# Editing a minibinder against a Bacillales 2'-5' RNA ligase

This site on the 2'-5' RNA ligase from Bacillales poses a problem of mixed chemistry. Exposed backbone groups need hydrogen-bond partners, while nonpolar side chains lie among charged ones. A binder has to cover the greasy parts without stranding polar groups away from water.

Target sequence: MQYFIGIVPPQKFTVRIIQFQNRWSNNRLQQVVEPHITVKAQGGLYPDLEWLQYVKKVCSSCSPFELSLTAPICIGDSVIGLGVRSQHLSELHTRIVKAVSPPPELIARYFELDSYLPHLTLGQTWWGLNAAELVEMQELARTELTPFPTWTATHLRVYTEIQPDRYVPYEDIALG

Starting minibinder, 70 residues: MSKNKKKLVILSVEAKIDGVTYKFKTLQPMKRSEIDDPKKLTKALTKQLKELFEADVEVLKVEVIKEEEQ

Modelled complex:
């Protein structure tokens, strides 16, 4: 059982993302997890939940903050996602990683800290797309998902893995 | 020869976007002239990232890691 932590975009935009993703019947990402921006990946978020109290402490000291989704970018050669603009998100990510204190190999494996690039994943080759489909998805998303939203994050969402490769909301943690 | 055609390349990037530094890899279309010239590569990537993020962008480092085969 693994956990990760994310931010959920506005509900109306989530519906648009899901409808967009449905164009690729071979894209299985929607069967794995809802649309989200990962703030803390799974590394160090163990089933005993000892880390949860420290995450809540970080969140209580962090005011709600503004963020925007931006045009899609291909990350590595395997992920297409919407970019994120925020002045506060990378700092929040760093504070949560430090509070969880995962081993360095997990930080590297999950691209955390210096390698953290916030994004909202639309599709991945791991979940069924090929490279040409990533490029196609990028081109269509650039026009069909506009305007990209700006909103205030007021909570983080903890996700739990209820079976292999299936994550659902576990708890929402208020900022501030 | 399609010397004006863009080729997909995997770039290793370090860039400052609205004052925050990010290190990541990205698959981007680039012209042969850009792939072969670090100054042109930096300029092209800076333009692409400014358009993508609608933000102030400074590319601190960029390298071609791999060219995708056709």
């Amino acid at each position: 059982m693994q956990y990760f932590i994310g931010i959920v975009p506005p509900q109306k935009f989530t519906v648009r993302i899901i409808q967009f993703q449905n164009r690729w019947s071979n894209n299985r990402l929607q069967q794995v997890v809802e649309p989200h921006i990962t703030v803390k990946a799974q590394g160090g978020l163990y089933p005993d939940l000892e880390w949860l109290q420290y995450v809540k402490k970080v969140c209580s000291s962090c005011s709600p903050f503004e963020l925007s989704l931006t045009a899609p970018i291909c990350i590595g050669d395997s992920v297409i996602g919407l970019g994120v603009r925020s002045q506060h998100l990378s700092e929040l990510h760093t504070r949560i990683v430090k509070a969880v204190s995962p081993p360095p190999e997990l930080i590297a494996r999950y691209f955390e800290l210096d390698s953290y690039l916030p994004h909202l994943t639309l599709g991945q080759t791991w979940w069924g797309l090929n490279a040409a489909e990533l490029v196609e998805m990028q081109e269509l998303a650039r026009t069909e998902l506009t305007p990209f939203p700006t909103w205030t994050a007021t909570h983080l969402r903890v996700y739990t893995e209820i079976q292999p490769d299936r994550y659902v909301p576990y708890e929402d943690i208020a900022l501030g | 020869m399609s010397k004006n055609k863009k080729k997909l390349v995997i770039l290793s990037v370090e860039a400052k976007i609205d004052g925050v530094t990010y290190k990541f890899k990205t698959l981007q279309p680039m012209k042969r002239s850009e792939i072969d010239d670090p100054k042109k590569l930096t300029k092209a990537l800076t333009k692409q990232l400014k358009e993508l993020f609608e933000a102030d962008v400074e590319v601190l480092k960029v390298e071609v890691i791999k060219e995708e085969e056709q």

All structures and effects of edits here are computed predictions, not measurements.

At the start, the binder's second strand hydrogen-bonds to the backbone of target C74 and G76 through K25, T26 and L27, and rests Y22 and F24 against target L117. Binder L52, in the second helix, covers target A71, P72 and I73, and binder D18 forms a salt bridge with target R85. Each step edits the binder and is compared with the parent sequence, the best design up to that point.

## 1. I10Y/V20S

The model says I10Y/V20S greatly weakens the interface. In the parent, first-strand I10 leans on target D77, and second-strand V20 grazes target S90. The variant has no reliable placement. Tyrosine may crowd the target loop, or serine may support the strand less well than valine. Neither edit is kept.

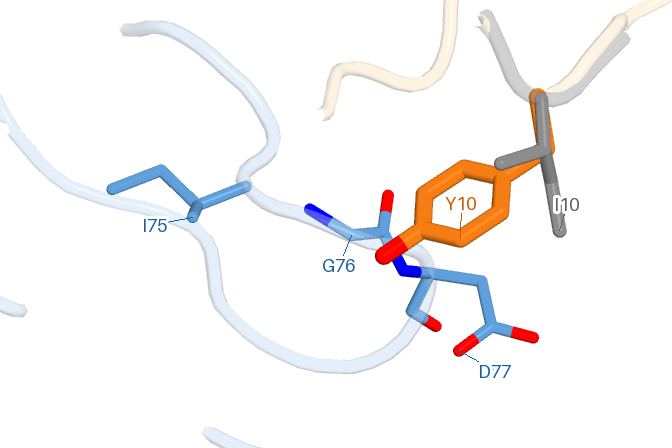
I10Y laid onto the parent's pose near target I75, G76 and D77, with the old side chain gray, the new one orange and the target residues blue. In every panel, a dashed line is a polar contact in that particular model; the text counts only contacts that most of the models share.

## 2. Y22I/F53E

With Y22I/F53E, the binder is expected to bind far less tightly. Binder Y22 lies against target L117 and P118, while F53, in the second helix, skims target T70, I73 and G83 through R85. No dependable complex emerges. Losing two rings and placing a charge near nonpolar surface could both be costly. The parent stays.

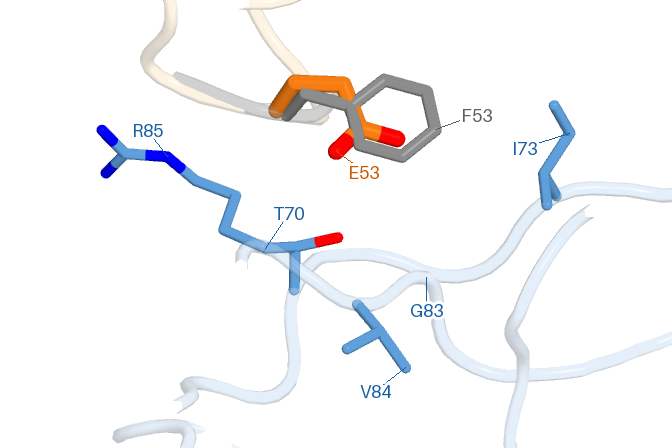
F53E overlaid on the parent's pose, with target T70, I73, G83, V84 and R85.

## 3. K25D

If K25D is tested, it is predicted to come out far behind the parent sequence. Binder K25 pairs with target G76 through backbone atoms, which aspartate also has, so that contact does not explain why the pose becomes uncertain. Aspartate's low strand propensity may matter in this background. The edit is set aside.

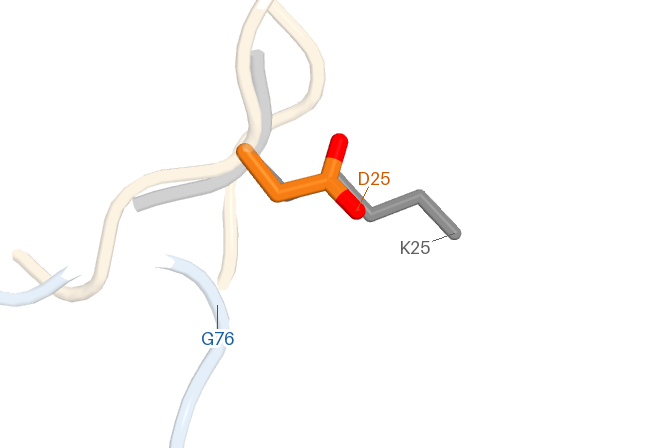
K25D on the parent's pose, beside target G76.

## 4. Y22Q/E68I

For Y22Q/E68I, predicted binding is much lower. Replacing E68, in the binder's tail, removes a negative charge near target D77, which looks helpful on paper. Glutamine at 22, however, gives up the ring that covers target L117 and P118. That loss may dominate, though the variant cannot be placed well enough to tell. Both edits are dropped.

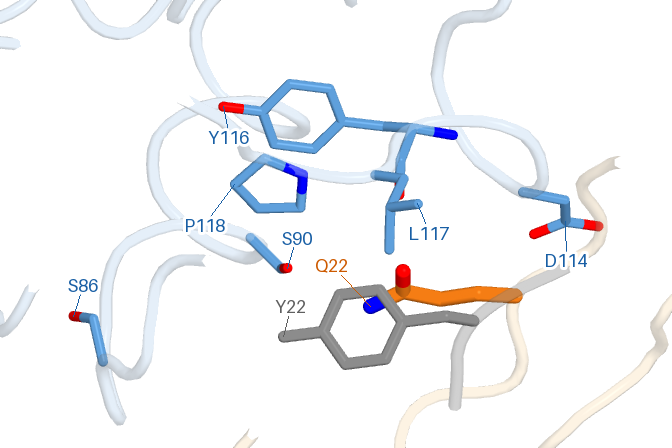
Y22Q among target S86, S90, D114, Y116, L117 and P118.

## 5. K25M

It seems from the prediction that the K25M variant binds much less strongly than the parent sequence. Methionine suits a strand and could keep the backbone bond to target G76, yet no clear pose results. Together with step 3, this suggests that lysine's charge helps in the starting background, although no contact shows how. The parent stands.

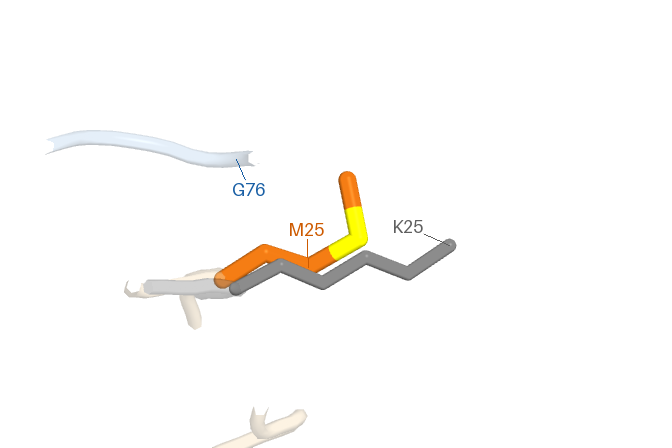
K25M superimposed on the parent's pose at target G76.

## 6. L27K/L49I

The model says L27K/L49I sharply weakens the interface. Binder L27 pairs its backbone with target C74 and G76 and lays its side chain on C74, while second-helix L49 only brushes target I73. The variant's contacts are unresolved. Lysine may cover cysteine poorly, or branched isoleucine may disturb the helix. Neither edit carries forward.

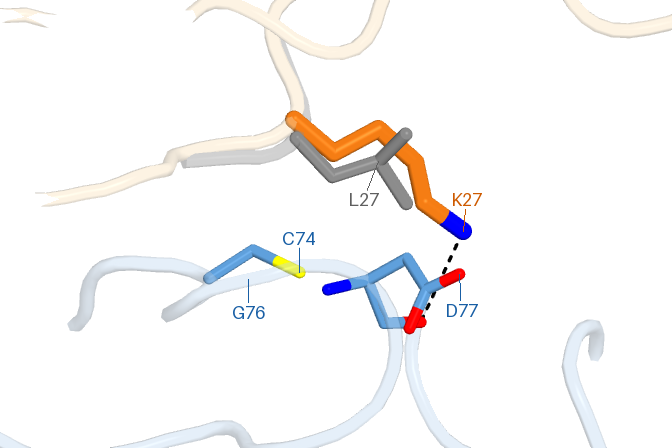
L27K beside target C74, G76 and D77.

## 7. L8W/L27Y

With L8W/L27Y, much looser binding is expected. First-strand L8 has no consistent contact with the target, whereas binder L27 sits directly on target C74. Either large ring could be hard to accommodate, but without a trustworthy pose that remains a guess. The parent is unchanged.

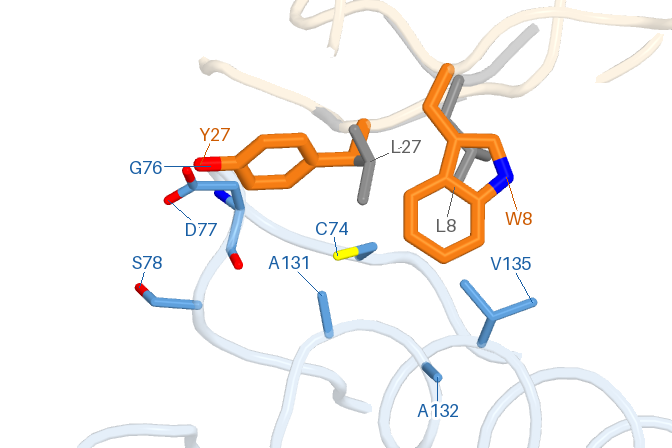
L8W/L27Y laid onto the parent's pose, with target C74, G76, D77, A131 and V135.

## 8. F24L/E68Q

If tested, F24L/E68Q is expected to fall well behind the parent sequence. Leucine shrinks the second-strand side chain that meets target L117, and glutamine removes the tail's like charge near target D77. The complex becomes ill defined. As in step 4, lost aromatic packing may outweigh any electrostatic relief. The pair is dropped.

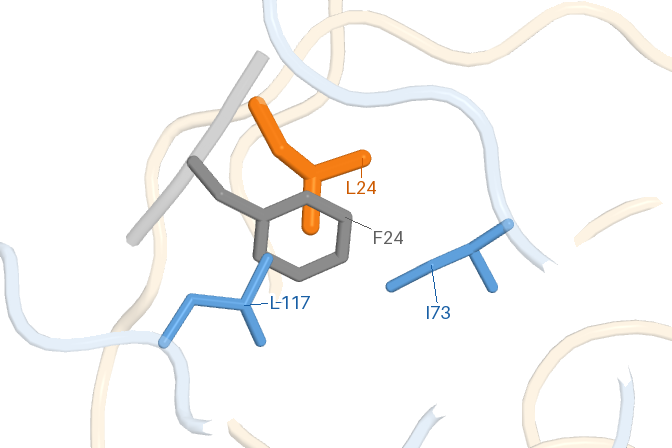
F24L with target I73 and L117.

## 9. L27M

For L27M, predicted binding is higher. Binder M27 keeps the backbone bonds to target C74 and G76 and the packing against C74, and now also reaches target D77. Its longer, flexible, unbranched side chain probably follows this surface better than leucine while staying nonpolar. L27M enters the parent sequence.

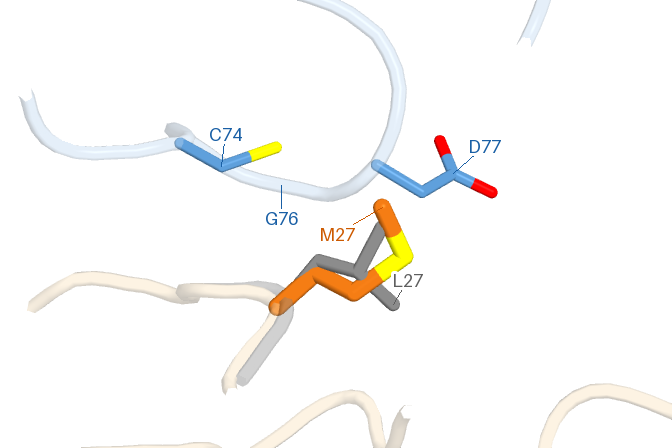
L27M alongside target C74, G76 and D77.

## 10. K25D/L52V

In the model, the K25D/L52V variant seems to bind more strongly than the parent sequence. Binder D25 retains the backbone bond to target G76. The smaller V52 gives up packing against target A71 and P72 but still meets I73. Its backbone keeps the bond to target A71 and gains one to T70, perhaps because the helix settles differently.

K25D was strongly unfavorable alone in step 3, so its effect appears to depend on context. Binder M27 or V52 may compensate for it, and neither new edit can be credited separately. Both carry forward.

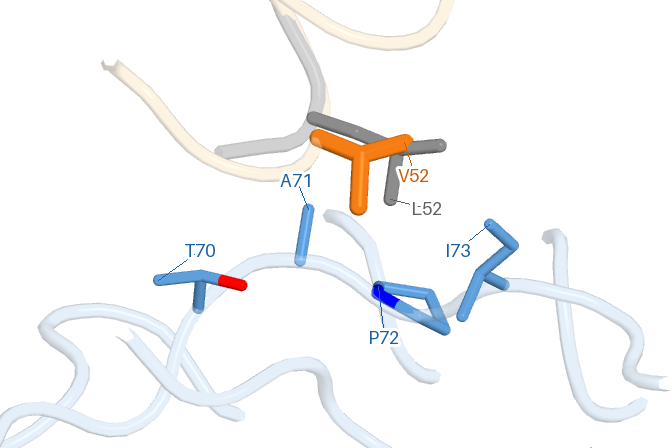
L52V with target T70, A71, P72 and I73.

## 11. E51R/F53M

The model says E51R/F53M severely weakens the interface. Both positions lie in the second helix, where E51 hardly reaches target A71 and F53 now rests on target I73 and G83. The variant finds no convincing pose. Methionine may be a poor substitute for a flat ring over glycine, or the charge reversal may be disruptive. Neither edit is kept.

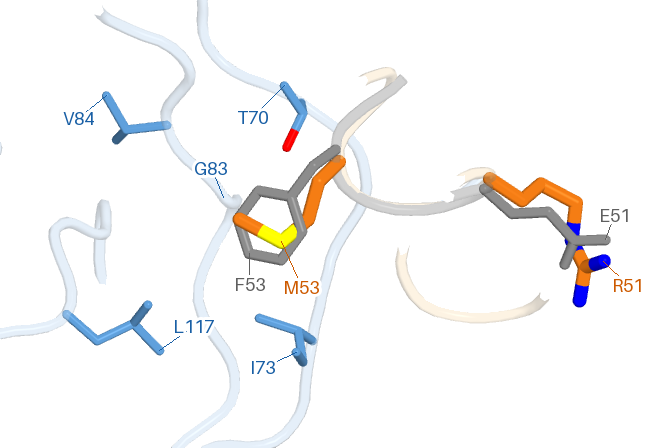
E51R/F53M overlaid on the parent's pose near target T70, I73, G83, V84 and L117.

## 12. L8R/F53Y

With L8R/F53Y, the binder is expected to bind more tightly. Binder Y53 stays on target G83, eases off I73 and gains a hydrogen bond from its own backbone to target R85. Binder R8 remains peripheral, grazing target A131 as well as V135.

Elsewhere, binder D18 gains a hydrogen bond to target Q87, binder E54 loses its backbone bond to target R85, and binder E68 no longer sits near target D77. This suggests a small repositioning, which either edit could cause. Both join the parent sequence.

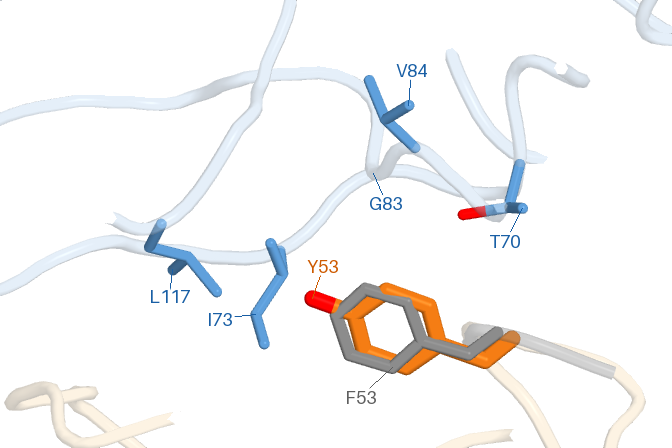
F53Y among target T70, I73, G83, V84 and L117.

## 13. Y22H

If Y22H is tested, it is predicted to come out about level with the parent sequence. Histidine keeps contact with target L117, loses P118 and hydrogen-bonds to the backbone of target Y116. Binder K23 gains a backbone pairing with target D114.

Around target R85, binder E54 and A55 gain contacts as D18 loses its packing and Y53 its backbone bond. The backbone of D18 also releases target Q87. These trades appear to cancel, and Y22 stays.

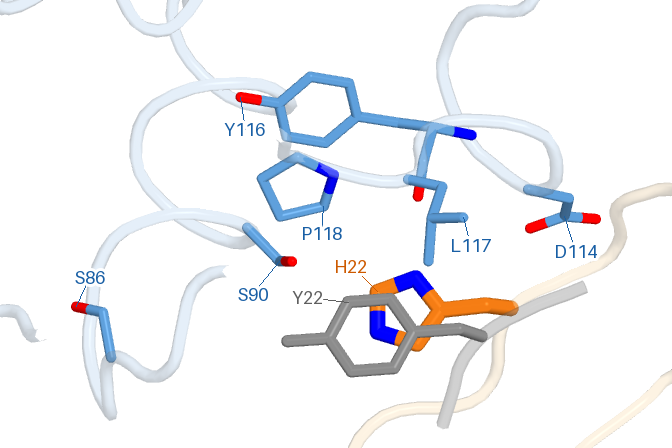
Y22H with target D114, Y116, L117 and P118.

## 14. Y22E/E54Q

For Y22E/E54Q, computed binding is far lower. Binder E54, in a loop, makes only glancing contact with target R85, whereas Y22 covers target L117 and P118. A carboxylate facing that nonpolar patch is the likelier problem, although the edits are not separated and the new contacts are uncertain. The parent is retained.

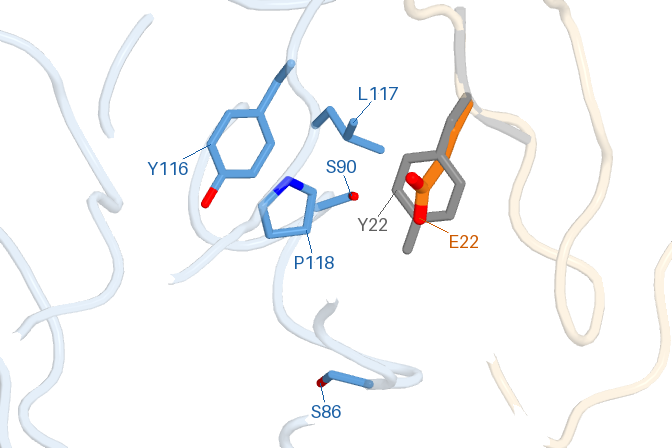
Y22E on the parent's pose near target S86, S90, Y116, L117 and P118.

## 15. D18N/D25N

The D18N/D25N variant seems, as modelled, to bind about as strongly as the parent sequence. Binder N18, in a loop, still lies against target R85 but loses the salt bridge and its hydrogen bonds to target Q87. Binder N25 keeps the backbone bond to target G76.

Meanwhile, binder M27 recovers a backbone bond to target C74 that has lapsed in the parent, and binder Y53 reaches target V84. The salt bridge may be dispensable, or these gains may mask its loss. Neither edit is adopted.

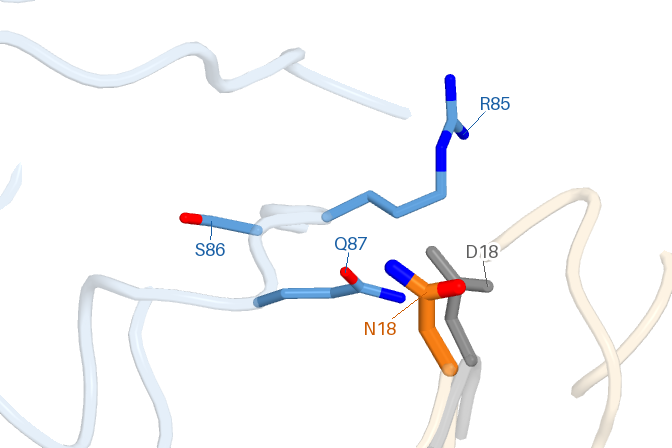
D18N beside target R85, S86 and Q87.

## 16. V20Q

The model says V20Q leaves the strength of the interface about the same. Valine only skims target S86, Q87 and S90, while glutamine hydrogen-bonds to the backbone of Q87. Such a bond may do little more than replace one with water. V20 remains.

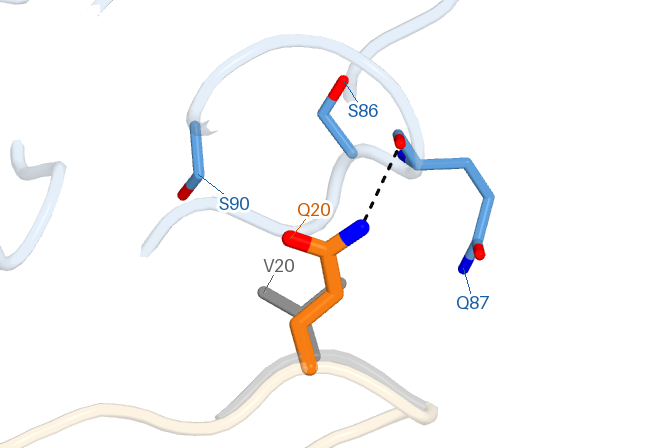
V20Q near target S86, Q87 and S90.

## 17. Y22F/F24Q

With Y22F/F24Q, the binder is expected to bind much less tightly. Position 22 loses only a hydroxyl, while position 24 exchanges its ring on target L117 for a polar amide. No reliable pose is available. Step 8 also points toward a need for binder F24, but neither step isolates it. Both edits are discarded.

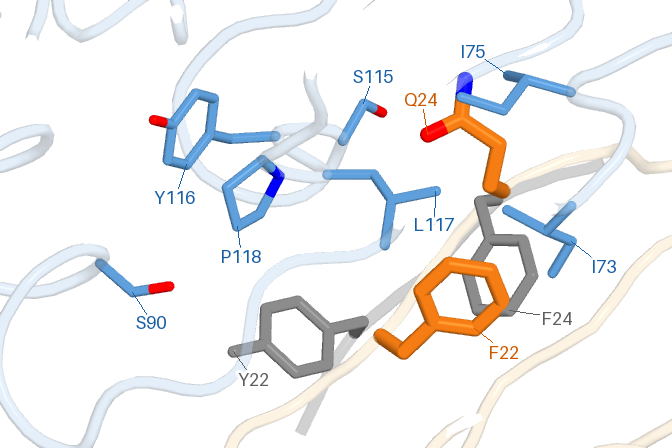
Y22F/F24Q laid onto the parent's pose, with target I73, I75, Y116, L117 and P118.

## What the target wants from a binder

The best design carries L8R/K25D/L27M/L52V/F53Y. It is predicted to bind far better than the start, with a confidently modelled interface.

Final sequence: MSKNKKKRVILSVEAKIDGVTYKFDTMQPMKRSEIDDPKKLTKALTKQLKEVYEADVEVLKVEVIKEEEQ

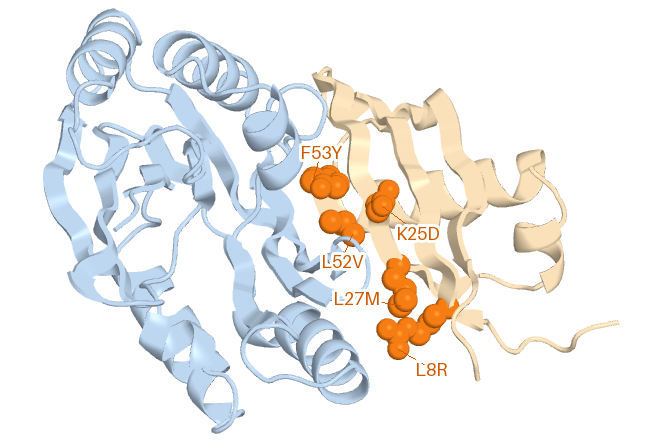
The final complex, with the target pale blue, the binder pale orange and the side chains that differ from the start as orange spheres.

The predictions favor a binder strand whose positions 25 to 27 hydrogen-bond to the backbone of target C74 and G76. Flexible, nonpolar methionine at 27 is the only gain traced to a single edit, and it joins binder I10 against target D77. Binder position 25 bonds through its backbone, yet its side chain cannot be changed freely: aspartate is accepted only alongside other edits.

They also favor rings at binder positions 22 and 24 over target L117. Tyrosine and histidine serve about equally at 22, and phenylalanine is the supported choice at 24. In the second helix, compact V52 and aromatic Y53, each introduced with a partner edit, offer backbone bonds to target T70, A71 and R85, with the ring covering target G83. Binder D18 engages target R85 and Q87, though asparagine is tolerated there together with D25N.

The changes to avoid, mostly on the evidence of paired edits, are removing the rings at binder positions 22, 24 or 53, placing lysine or tyrosine at 27, and combining a bulky residue at 10 with serine at 20. An extra hydrogen bond from position 20 brings no predicted gain, and neutralizing binder E68 does not rescue variants that lose a ring over target L117.